The surface of acylphosphatase that this nanobody covers is formed by two helices and a short loop that follows the second. It mixes exposed hydrophobic side chains with polar and charged ones.

The target sequence is: MSYCRATIKCYGLVQGVGYRYYCNRSALAIGLTGWVKNCSDSTVELVVEGKRNNIEIILEELKIGPSSANVTKIDIKWGEYKNEFNGFEVRF

The starting nanobody, a VHH of 112 residues, is: EVQLVESGGGLVQAGGSLRLSCVASGISIDRRMMAWYRQPPGNERDWVATIRNRFTVYADSVKGRFTVSRDNAKNTLYLQMNSLEPEDTATYYCWDLRSAIWGQGTLVTVSS

Here is the predicted structure of the unmutated complex.
């Protein structure tokens, strides 16, 4: 199982609804590293690194989100694993 | 109302085994991302294992010794702990990602 990197952009009602903390909990519970942040265009962006299958699992959780969120679209860009991160954090 | 109730903790000698149970109510555990965490005395909660359907992932410290599983008919999550070490002493918590609900915990004490 190979290690990968993904840049993920989440659209919909995803800011101000606990979505970044949902992403953080998901990533930590599946052993992914990287970060999540709110963007000025009202989207949420993640960069994650880890095993390909683990990233595919978190994508399913990101489509759901917390009950207060309404995720309408997720874009993903796959890339090479860089082992850049030492944990997973919420960025501001 | 979502509730998670852990059981199966106790005192065990090093090298021994225990099986923890987490009975859920108010949700179906099927297709949910659920996890076991543990809190050693005087320390923060540490992630142990996660399960979603047949997908499982483990912290390095427990790989090969612990197995997470579920029984959908009983709506119960399990943690089989083998080759226990004193460093495994902790209160073990069941956790559901979607609700962010924790159980009350079950204490595991491993004596040398």
């Amino acid at each position: 199982m190979s290690y990968c990197r993904a840049t993920i952009k989440c659209y919909g009602l995803v800011q101000g609804v606990g979505y970044r903390y949902y992403c953080n909990r998901s990533a930590l519970a599946i052993g992914l590293t990287g970060w999540v942040k709110n963007c000025s265009d009202s989207t949420v962006e993640l960069v994650v690194e880890g095993k390909r299958n683990n990233i595919e699992i978190i994508l399913e959780e990101l489509k759901i989100g917390p009950s207060s969120a309404n995720v309408t679209k997720i874009d993903i860009k796959w890339g090479e694993y860089k082992n850049e991160f030492n944990g997973f954090e919420v960025r501001f | 109302e979502v509730q998670l109730v852990e059981s199966g903790g106790g005192l065990v000698q090093a090298g021994g085994s225990l099986r923890l149970s987490c009975v859920a109510s108010g949700i179906s555990i099927d297709r949910r991302m659920m996890a076991w965490y543990r809190q050693p005395p005087g320390n923060e909660r540490d992630w142990v294992a996660t399960i979603r359907n047949r997908f499982t992932v483990y912290a390095d410290s427990v790989k090969g010794r612990f197995t997470v599983s579920r029984d959908n008919a009983k709506n119960t999550l399990y943690l089989q702990m083998n080759s226990l070490e004193p460093e495994d002493t902790a209160t073990y918590y069941c956790w559901d990602l979607r609700s962010a609900i924790w159980g009350q915990g079950t204490l595991v004490t491993v004596s040398s």

All structures and binding effects here are computed, and none has been measured. Residues are numbered sequentially along each chain, not by an antibody scheme.

At the start, the nanobody's CDR3 lies against target Y22, R25 and S26 on the first helix, while CDR2 spans both helices, from target A29 and I30 to I57 and E61. Each step makes one mutation in the incumbent, the best design so far.

## Step 1: A100N

A100N, in CDR3, brings a large predicted gain and becomes the incumbent. Alanine only grazes target R25, whereas asparagine rests against it. The extra reach probably makes a marginal contact useful.

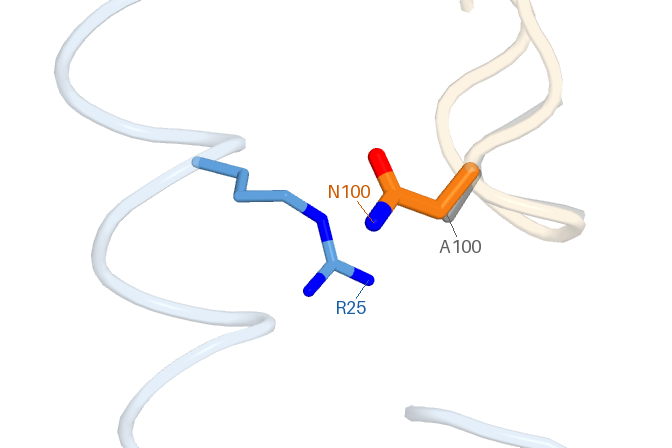
A100N beside target R25, with the old side chain in gray, the new one in orange and target residues in blue. Only one of the repeated predictions is pictured each time, with dashes for its possible hydrogen bonds; the text goes by what most predictions agree on, which may be fewer bonds.

## Step 2: N100G

With N100G, predicted binding is much weaker, so N100 stays. Glycine has no side chain and all but loses touch with target R25. It may also make the loop floppier.

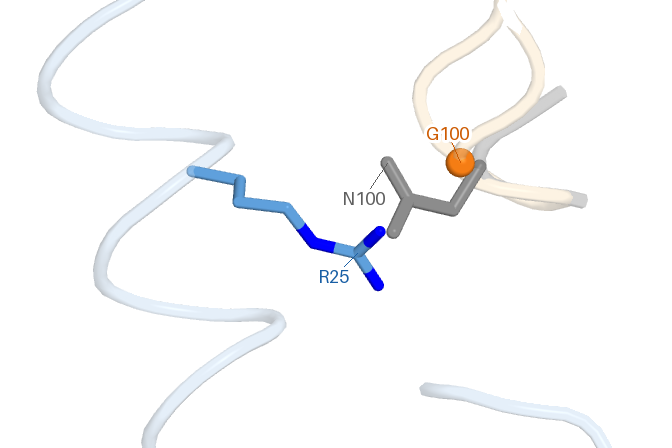
N100G beside target R25.

## Step 3: L97E

L97E, also in CDR3, causes a large predicted loss. Leucine nestles among target Y22, R25, S26 and E61, touching both helices. The glutamate variant cannot be placed reliably on the target, plausibly because it brings a negative charge close to E61.

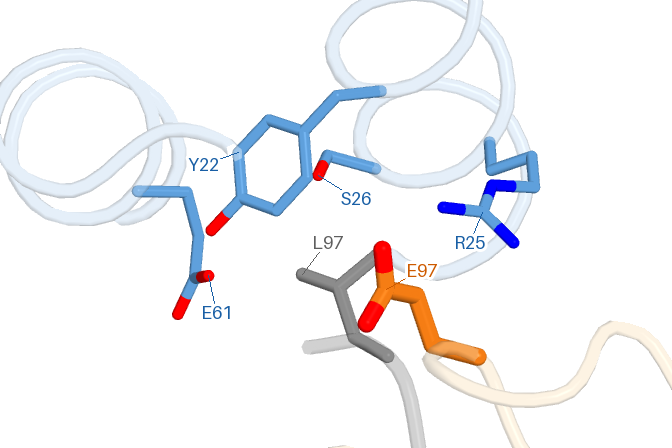
L97E with target Y22, R25, S26 and E61.

## Step 4: N100E

N100E makes predicted binding far weaker. Glutamate might seem a natural partner for target R25, yet it keeps no stable contact with the target, and asparagine's packing is gone. A nearby opposite charge does not guarantee a salt bridge.

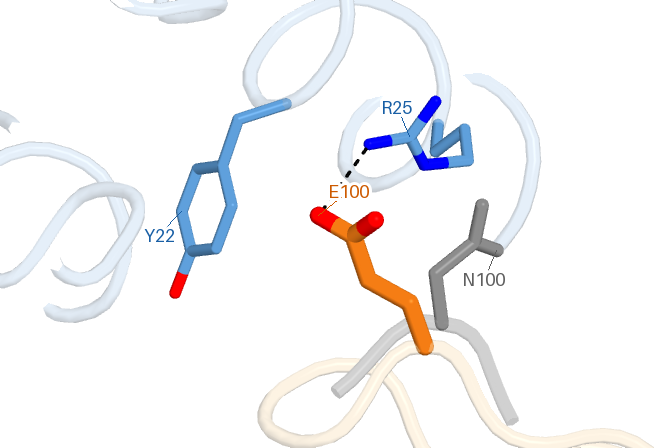
N100E with target Y22 and R25.

## Step 5: L97I

L97I gives a predicted loss. Of leucine's four target partners, isoleucine keeps only R25. Binder residues 97 and 98 gain backbone hydrogen bonds to that arginine, and binder M33 reaches target S26, but binder W95 loses target A29. Isoleucine branches closer to the backbone, a shape that seems less able to span the two helices.

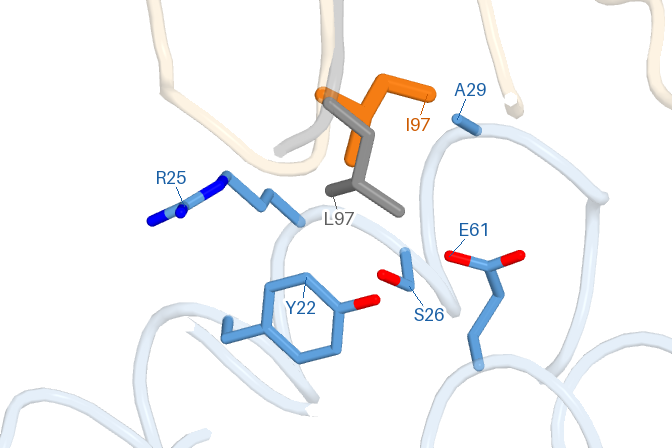
L97I with target Y22, R25, S26, A29 and E61.

## Step 6: R52S

Predicted binding is much weaker after R52S in CDR2. Arginine lies against target E61 and forms a salt bridge with it, while the short, neutral serine merely brushes target I57 and E61. Binder F55 also loses its contacts with target I30 and N54, suggesting that the arginine helps seat the rest of its loop.

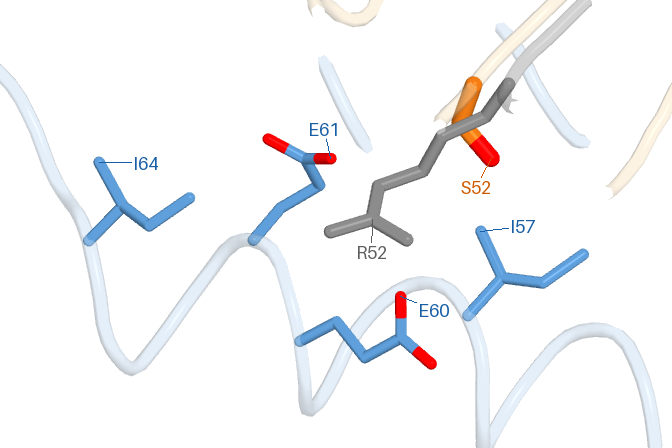
R52S with target I57, E60, E61 and I64.

## Step 7: L97S

L97S weakens predicted binding. Serine makes a hydrogen bond to target S26 and a backbone hydrogen bond to target R25, and binder M33 gains contact with S26. These apparently fail to repay the loss of leucine's packing, and serine does not reach target E61.

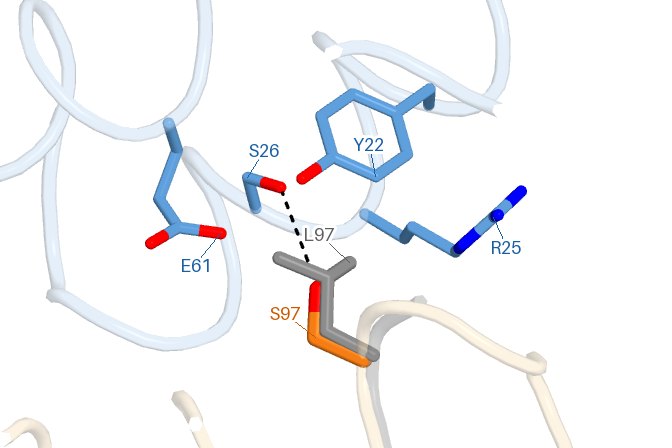
L97S with target Y22, R25, S26 and E61.

## Step 8: R98Q

R98Q, in CDR3, leaves predicted binding essentially unchanged, and the incumbent keeps R98. Arginine leans on target I64, whereas glutamine hydrogen bonds to target Y22 and the backbone of G65. It looks like an even trade of packing for polar contacts.

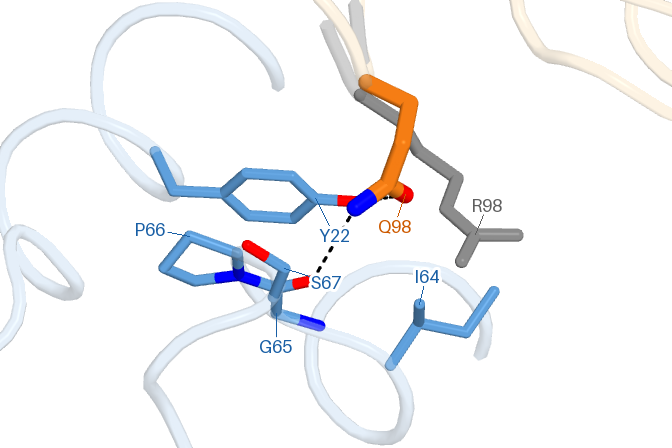
R98Q with target Y22, I64, G65, P66 and S67.

## Step 9: F55Y

F55Y, in CDR2, is about neutral for predicted binding and is not carried forward. Phenylalanine touches target I30, N54 and I57. Tyrosine keeps I57, exchanges I30 for target N53 and hydrogen bonds to N54, while binder M33 picks up target S26 and A29. Either ring seems to suit this partly polar patch.

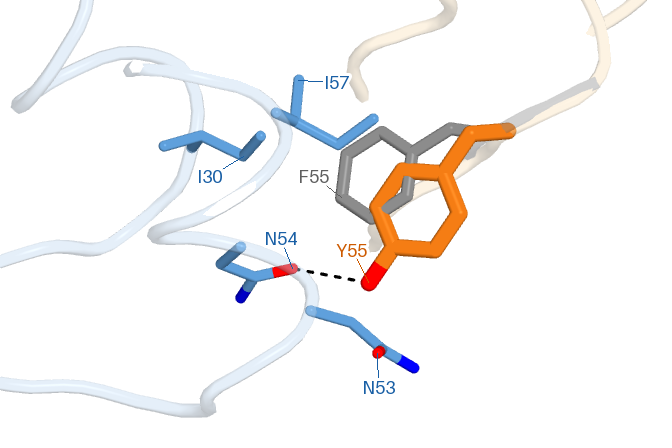
F55Y with target I30, N53, N54 and I57.

## Step 10: T50N

A large predicted loss follows T50N in CDR2. Threonine hydrogen bonds to the backbone of target A29, and with asparagine no dependable binding arrangement emerges. A backbone partner has little freedom to adjust, so the bond may require threonine's particular length and geometry.

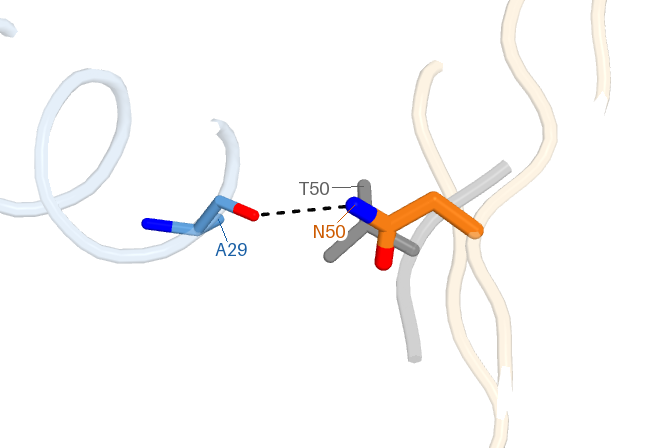
T50N beside target A29.

## Step 11: L97N

L97N yields a predicted gain and joins A100N in the incumbent. In place of leucine's packing, asparagine hydrogen bonds to target R25, S26 and E61 and adds a backbone hydrogen bond to R25, although binder R98 loses contact with target I64.

Asparagine's amide can both donate and accept hydrogen bonds without carrying a charge. Like leucine, and unlike isoleucine or serine, it reaches both helices, and its polarity probably suits these partners better.

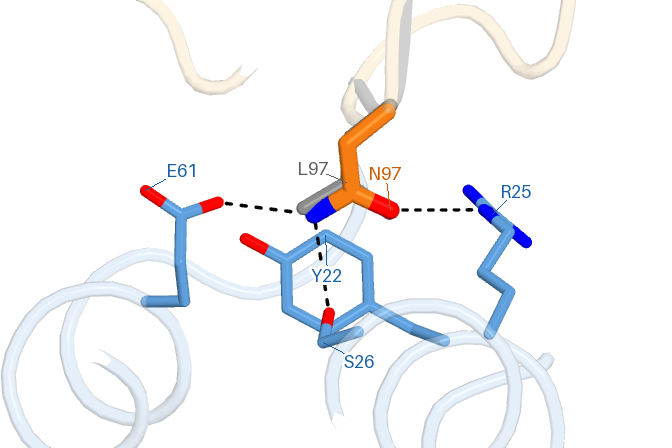
L97N with target Y22, R25, S26 and E61.

## Step 12: N97Y

N97Y leaves predicted binding far weaker. Asparagine's hydrogen bonds to target R25, S26 and E61 give way to a complex whose geometry is uncertain. The tyrosine ring is probably too bulky for this spot.

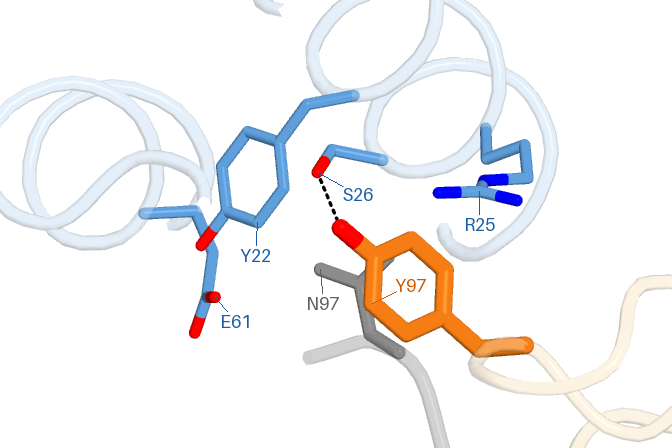
N97Y with target Y22, R25, S26 and E61.

## Step 13: N97D

N97D produces a large predicted loss. The variant has no trustworthy placement, so the explanation rests on chemistry. Aspartate is nearly the same shape as asparagine, but it replaces the donor NH2 group with a negatively charged oxygen. That would remove a hydrogen bond to target E61 and repel it instead, as suspected for L97E.

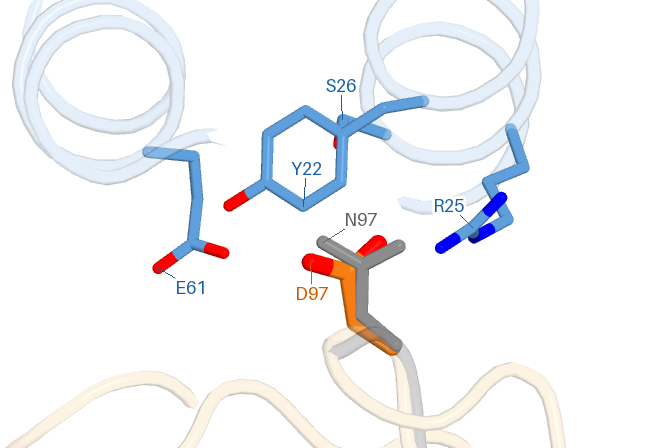
N97D laid onto the earlier design's pose, with target Y22, R25, S26 and E61.

## Step 14: M33L

With M33L in CDR1, predicted binding is stronger, and this design becomes the incumbent. Methionine touches target S26, I30 and E61, and leucine keeps the last two. Binder N97 now settles against S26, and binder R98 regains target I64.

Binder R52 loses its packing against E61 but keeps the salt bridge, and binder K63 no longer sits near the like charge of target K51. The shorter, less flexible leucine may let its neighbors fit better, though no single contact clearly accounts for the result.

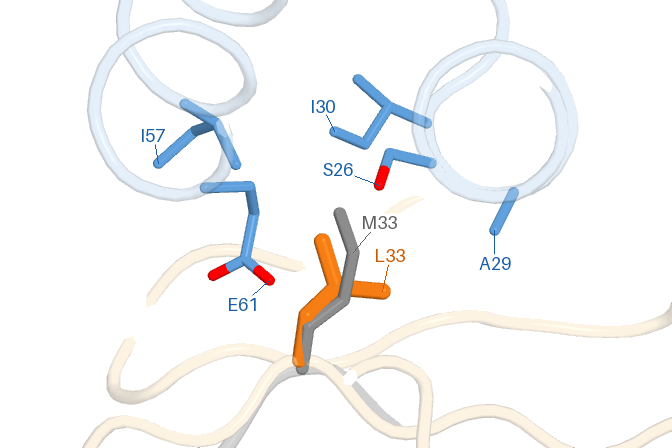
M33L with target S26, A29, I30, I57 and E61.

## Step 15: N97D with L33 in place

N97D, now made alongside L33, again brings a large predicted loss. Asparagine here rests on target S26 as well as hydrogen bonding to it, R25 and E61, while the aspartate variant still cannot be positioned with confidence. The likely conflict with E61 appears to persist.

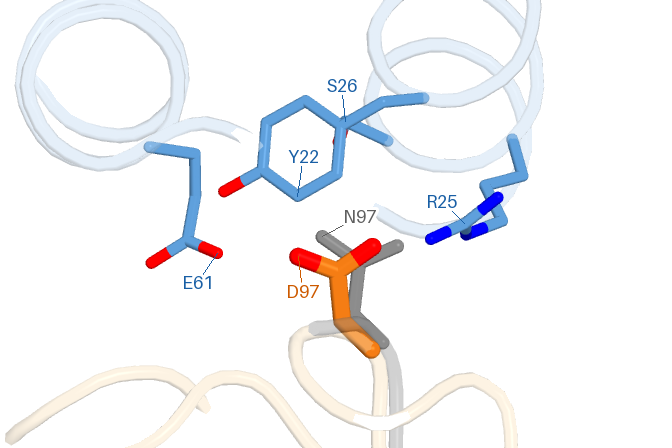
N97D overlaid on the pose of the earlier design, with target Y22, R25, S26 and E61.

## Step 16: W95Q

W95Q, in CDR3, results in weaker predicted binding. Tryptophan covers target R25 and A29, but glutamine hardly reaches R25. Binder N97 also loses its packing against target S26 and its hydrogen bond to E61, and binder R98 loses its backbone hydrogen bond to R25. The broad ring seems to brace the loop for those contacts.

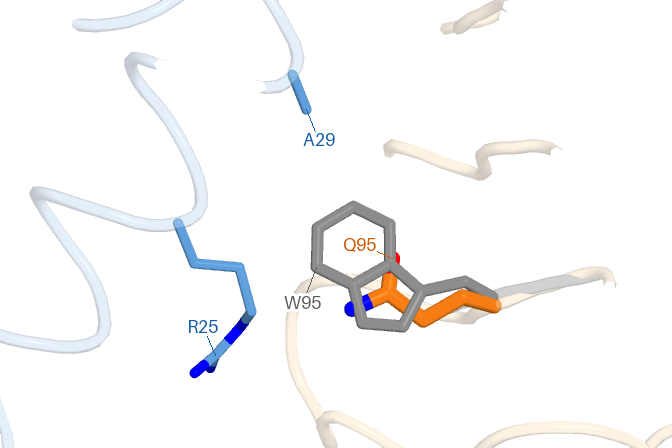
W95Q with target R25 and A29.

## Step 17: R52I

R52I leads to a large predicted loss. Isoleucine sits against target I57 and E61 but cannot form arginine's salt bridge. Binder F55 loses target I30 and N54, binder V57 also loses I30, and binder K63 is back near target K51. Together with R52S, this suggests that the position needs arginine's charge and reach, which hydrophobic contact does not replace.

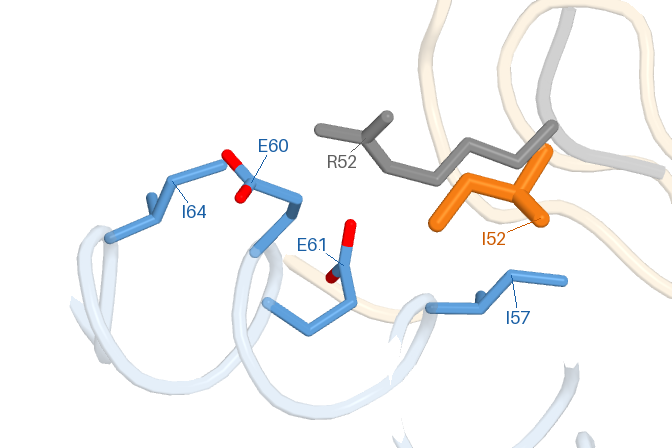
R52I with target I57, E60, E61 and I64.

## The final design

The best design is M33L/L97N/A100N, with a confidently modelled interface and a large predicted gain over the start.

Its sequence is: EVQLVESGGGLVQAGGSLRLSCVASGISIDRRLMAWYRQPPGNERDWVATIRNRFTVYADSVKGRFTVSRDNAKNTLYLQMNSLEPEDTATYYCWDNRSNIWGQGTLVTVSS

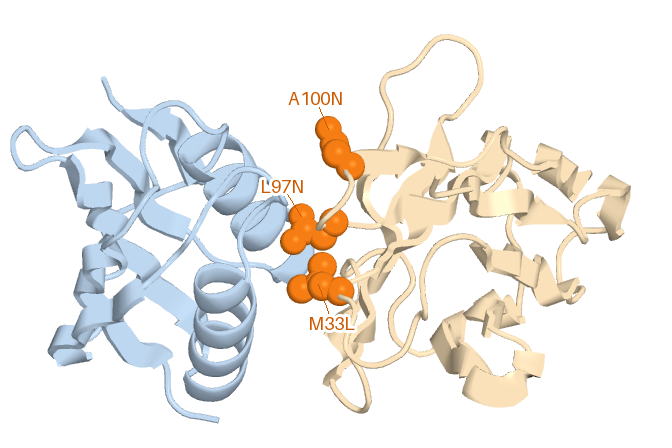
The whole final complex, with the target in pale blue, the binder in pale orange and the side chains of M33L/L97N/A100N as orange spheres.

## What this target wants

The predictions favor a binder that ties the two helices together. In CDR3, that means a compact, neutral amide at 97 to link target R25 and S26 with E61, asparagine at 100 against R25, and tryptophan at 95 over R25 and A29.

In the other loops, they favor arginine at 52 for the salt bridge to target E61, threonine at 50 for the backbone of target A29, and leucine at 33 against target I30 and E61. Binder positions 55 and 98 are more forgiving, accepting phenylalanine or tyrosine at the former and arginine or glutamine at the latter.

The predictions argue against acidic residues at binder positions 97 and 100, a bulky ring or a side chain that misses the second helix at 97, and very small residues at 100. They also disfavor giving up the binder's salt bridge at 52, its hydroxyl at 50 or its large ring at 95.